Fitting a helical minibinder to a hemoglobin-like flavoprotein

This site on a hemoglobin-like flavoprotein mixes leucines, valines and aromatic rings with histidines and charged side chains. The chemical problem is to cover the oily surfaces without crowding them or cutting polar groups off from water and partners.

The target sequence is: MTINPVLIKSSFAALEPHGPEVAAYFYRHLFEHNPGVRSLFAEHLGEQQDRLWSALGALVTHLEDTETVVGLLQELGRRHAGYGALPAHFPAVGASLLAALRHFAGEEWTPETEASWTAVYGVVAETMGQALAETSG

The starting 92-residue minibinder is: SEYERRYAGYPPKTRRELIRYSENIDYIAEQIRKIEKRIRKVEKKVRKLKKKGKKGKKLREAEERLEALLIASAMYYANLFANEFLRVMASQ

Every structure here is predicted, and each binding outcome is computed from the modelled interface, not measured. Each trial makes one binder substitution in the working design, meaning the best so far.

Q: What does M75->E do in the binder's third helix?

A: It is predicted to weaken binding and is dropped. Methionine nestles among target F26, Y27, L30, F41 and V93, whereas glutamate keeps only Y27. Placing a charge in this oily pocket probably adds to the cost of lost packing.

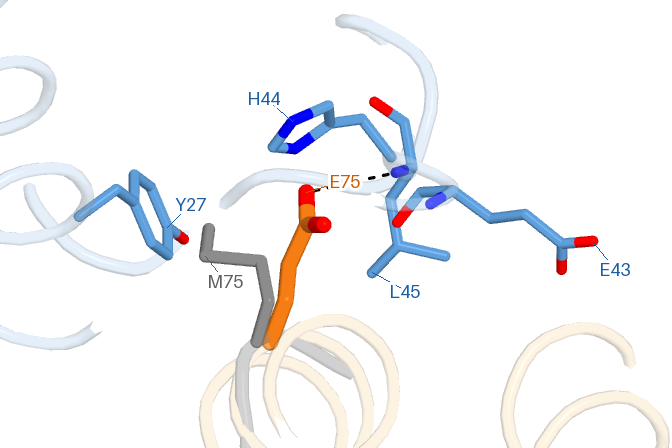
M75->E near target Y27 and L45, with the old binder overlaid on the new pose, the old side chain gray, the new orange and target residues blue. Only one of the repeated predictions is pictured each time, with dashes for its possible hydrogen bonds; only those that persist from model to model count as bonds in the text.

Q: How does A82->M fare, two turns along?

A: Computed binding goes down, so alanine stays. Methionine keeps target L52 and adds A55, but binder Y21 and L86 both lose target R51. The longer side chain may push its neighbors out of position.

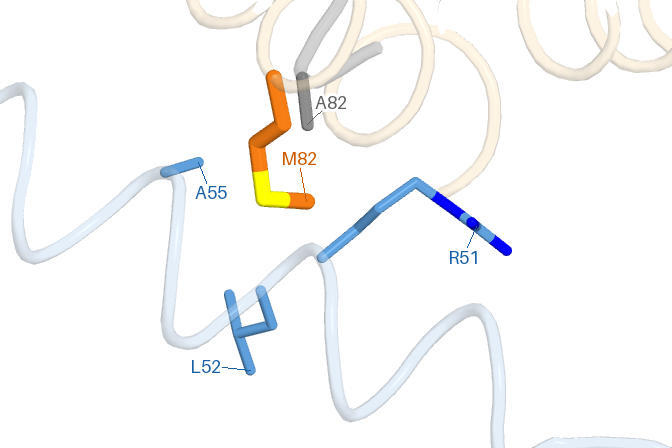
A82->M beside target R51, L52 and A55.

Q: What about A74->P in the same helix?

A: The predicted loss is large, and proline is rejected. Alanine rests against target P87 and F90, while the variant cannot be placed reliably. Proline lacks the backbone hydrogen that helical hydrogen bonding needs, so it plausibly distorts this helix.

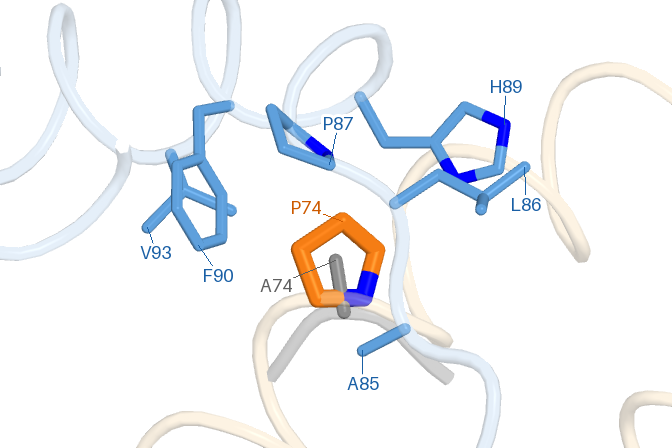
A74->P with target P87, H89 and F90.

Q: And A78->L, one turn further on?

A: This is a predicted gain, and L78 enters the working design. Alanine meets only target F90, while leucine also reaches V93, probably filling spare hydrophobic space. Binder Y76 gains target L45 and binder Y77 gains target F90, though the salt bridge from binder R20 to target E47 is lost.

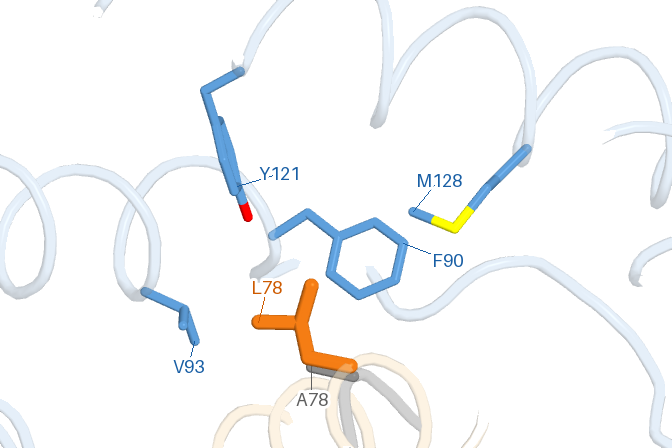
A78->L among target F90, V93 and M128.

Q: Does A29->E in the second helix matter?

A: Computed binding is essentially unchanged, and alanine stays. Where alanine grazes target H80, glutamate lies against it and forms a salt bridge with target R79. The cost of shedding water may cancel that attraction.

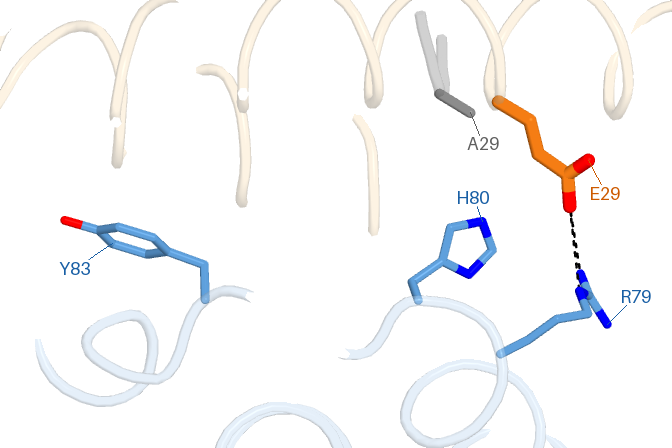
A29->E near target R79 and H80.

Q: What follows from R87->Q, late in the third helix?

A: The calculation has no clear preference, so arginine remains. Glutamine removes a positive charge close to target R79 but finds no lasting partner. Perhaps solvent already screens the repulsion.

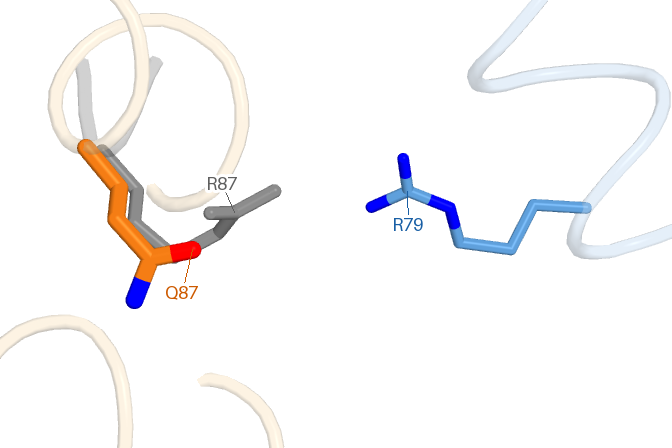
R87->Q opposite target R79.

Q: How does the third helix take A74->T?

A: It performs about equally in silico and is not kept. Threonine retains alanine's current contacts, target H89 and F90, and adds V93, while binder Y77 loses target F90. There seems to be room for a slightly larger side chain.

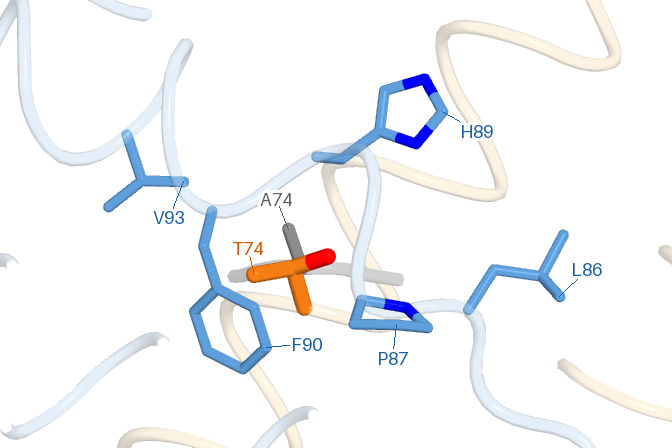
A74->T beside target H89, F90 and V93.

Q: What happens next door with M75->F?

A: The calculation disfavors it, and methionine stays. The ring holds target F26, Y27 and F41 and reaches L52, but gives up L30 and V93. Both residues are hydrophobic, which suggests that shape matters too.

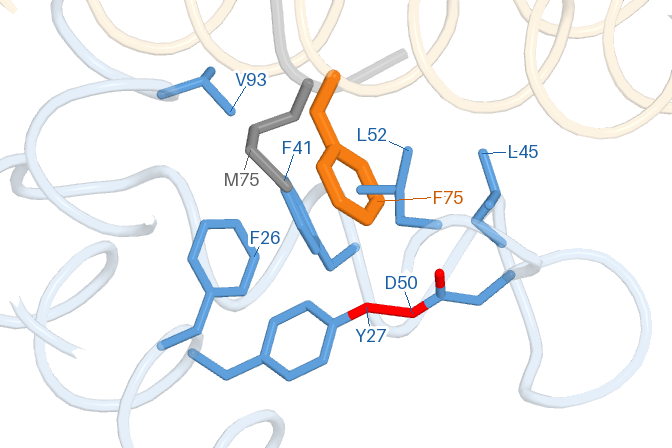
M75->F among target F26, Y27, F41 and L52.

Q: And M75->R at the same position?

A: Computed binding falls sharply, and arginine is discarded. Methionine's well-defined packing gives way to a complex too uncertain to read contacts from. Burying a long, charged side chain among the target's nonpolar groups is the likely difficulty.

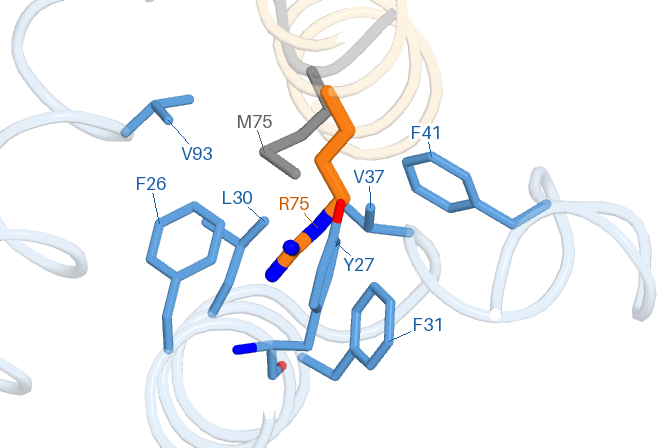
M75->R overlaid on the earlier design's pose, with target F26, Y27, L30 and F41.

Q: What comes of Y77->F, also in the third helix?

A: It is predicted to strengthen binding, and F77 joins L78 in the working design. Tyrosine leans on target F90, whereas phenylalanine contacts H80, Y83, P87 and L132. Removing the hydroxyl may let the ring settle where a polar tip fits poorly. Binder L78 also trades target V93 for F26 and L52.

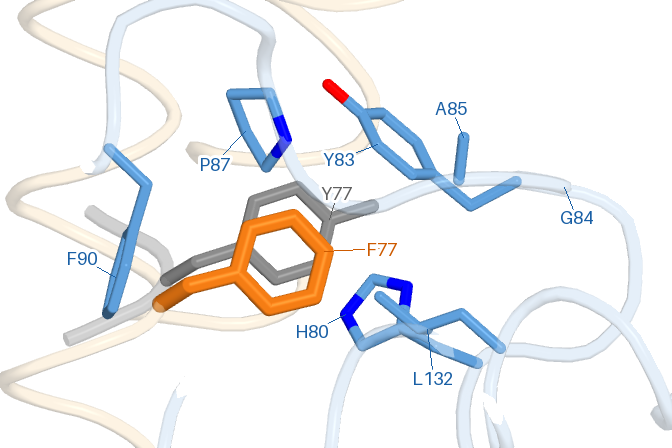
Y77->F with target H80, Y83, P87 and L132.

Q: How does M75->W compare with this working design?

A: It underperforms in silico and is set aside. Tryptophan loses target L30 but adds L45, L52 and a hydrogen bond to target Y27. Meanwhile binder I71, Y76 and L78 lose target L30, F41 and F26, respectively. The bulky ring appears to make its contacts at its neighbors' expense.

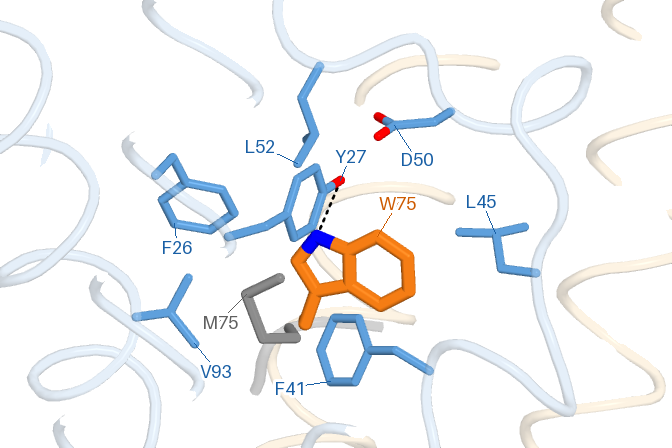
M75->W among target Y27, F41, L45 and L52.

Q: What is the effect of E36->N in the second helix?

A: Predicted binding holds level, so glutamate stays. Either side chain touches target Y83, suggesting that this contact does not depend on charge.

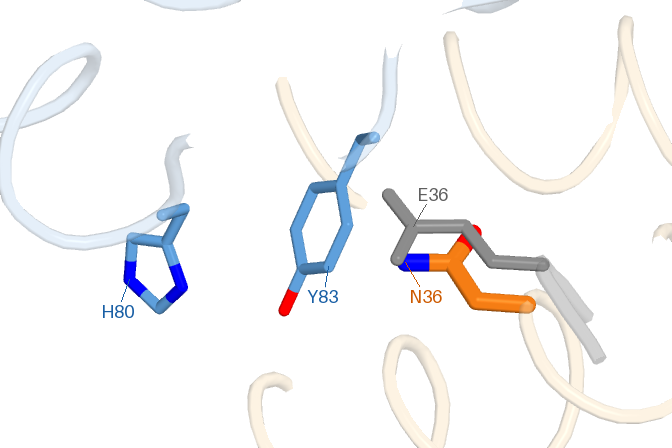
E36->N near target H80 and Y83.

Q: What about M89->L, near the binder's C terminus?

A: There is no clear predicted gain or loss, and methionine remains. Both residues sit against target H62, apparently an undemanding contact, although binder F77 loses target L132.

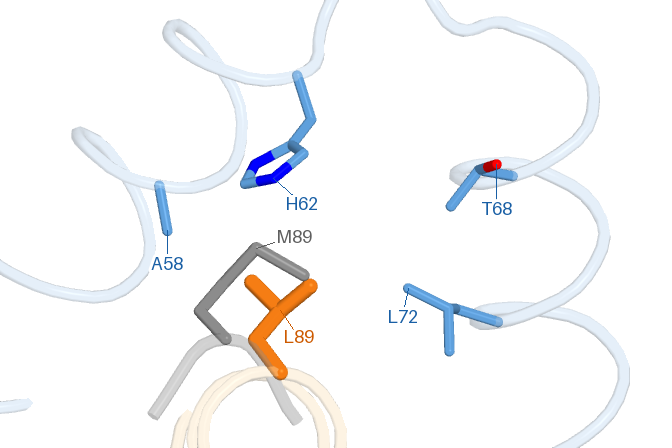
M89->L beside target H62 and L72.

Q: One turn back, what does F85->L change?

A: Computed binding hardly moves, and phenylalanine is retained. Leucine keeps target L59 and L72 and exchanges A58 for A55. This patch seems to accept aliphatic and aromatic side chains alike.

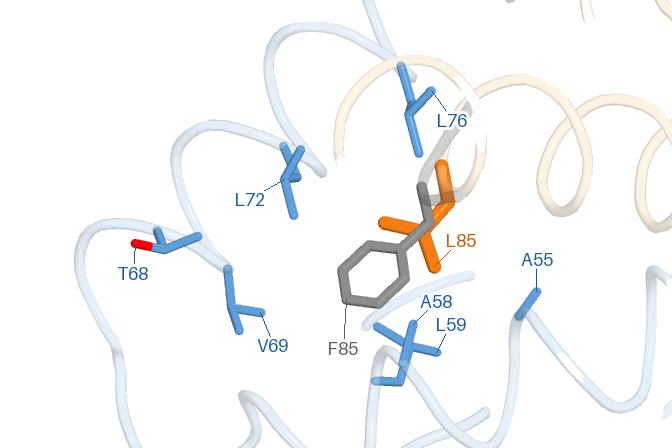
F85->L with target A55, A58, L59 and L72.

Q: How does A74->G turn out within the third helix?

A: It roughly ties in silico and is not adopted. Alanine now fits against target P87, F90 and V93, which glycine only brushes. With glycine and threonine both tolerated, proline's penalty more likely reflects its backbone constraint than its size.

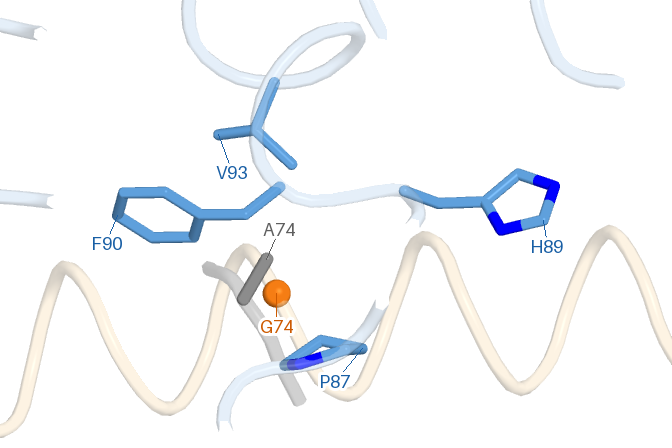
A74->G near target P87, F90 and V93.

Q: Earlier in that helix, what does E67->Y do?

A: The calculation rates the two about equally, so glutamate stays. Tyrosine still lies against target H89 but loses the hydrogen bond to it. That bond may be worth little, or ring packing may replace it.

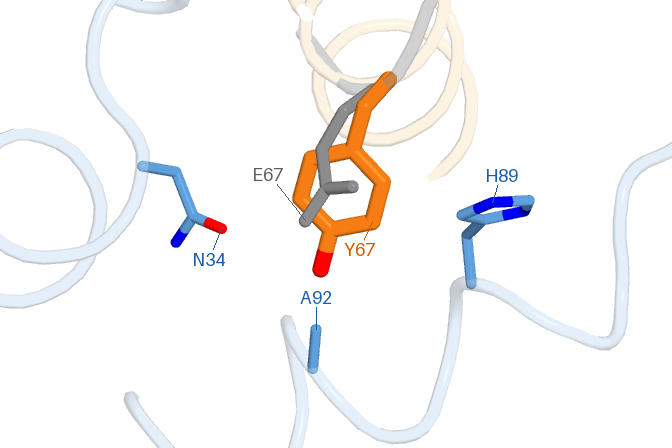
E67->Y beside target N34 and H89.

Q: What results from F81->V in the same helix?

A: Predicted binding is much the same, and phenylalanine is kept. Its ring presses on target L73, L76 and M128, which valine scarcely reaches. Binder N83 gains target R51, but the contacts do not really explain this tolerance.

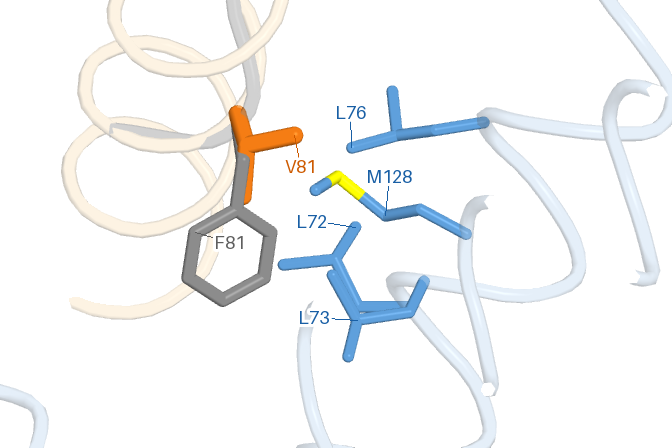
F81->V with target L73, L76 and M128.

Q: And Y76->Q, also along the third helix?

A: The substitution is neutral in silico, and tyrosine remains. Glutamine preserves the contact with target F41 but not the hydrogen bond to the backbone of target L40, so that bond seems dispensable.

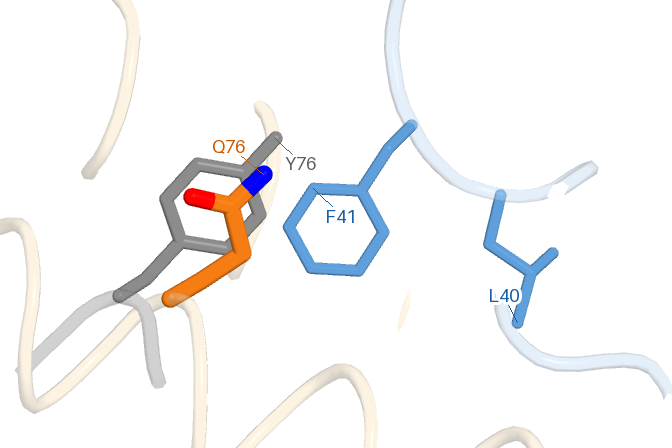
Y76->Q beside target L40 and F41.

The best design overall carries A78->L and Y77->F, which together give a large predicted gain over the start. Its sequence is: SEYERRYAGYPPKTRRELIRYSENIDYIAEQIRKIEKRIRKVEKKVRKLKKKGKKGKKLREAEERLEALLIASAMYFLNLFANEFLRVMASQ

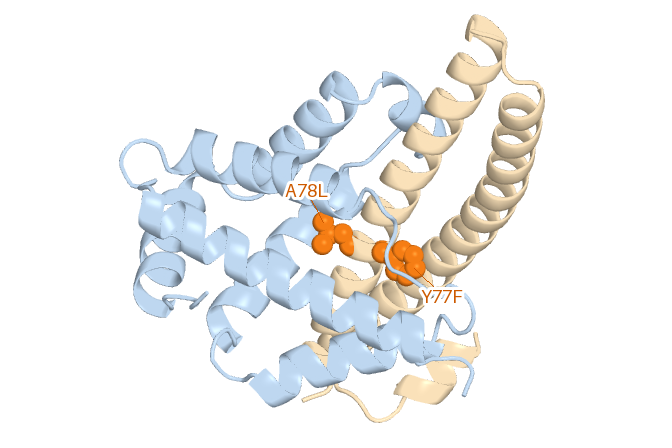
The final complex, with the target pale blue, the binder pale orange and the substituted side chains F77 and L78 as orange spheres.

The predictions favor a binder that lays an unbroken, largely hydrophobic helix into this site, with binder positions 75, 77 and 78 at its heart. Methionine is preferred at 75, probably because it is uncharged and flexible enough to fit among target F26, Y27, L30, F41 and V93. Phenylalanine is favored over tyrosine at 77, against target H80, Y83, P87 and L132. Leucine is favored over alanine at 78, where it ends up beside target F26 and L52.

Binder positions 81, 85 and 89 extend the nonpolar face, and each tolerates the aliphatic replacement tried. Adding a salt bridge at binder position 29, or removing a hydrogen bond at 67 or 76, makes little computed difference. The calculations argue against charge or aromatic bulk at 75, proline at 74, and enlarging the alanine at 82 to methionine.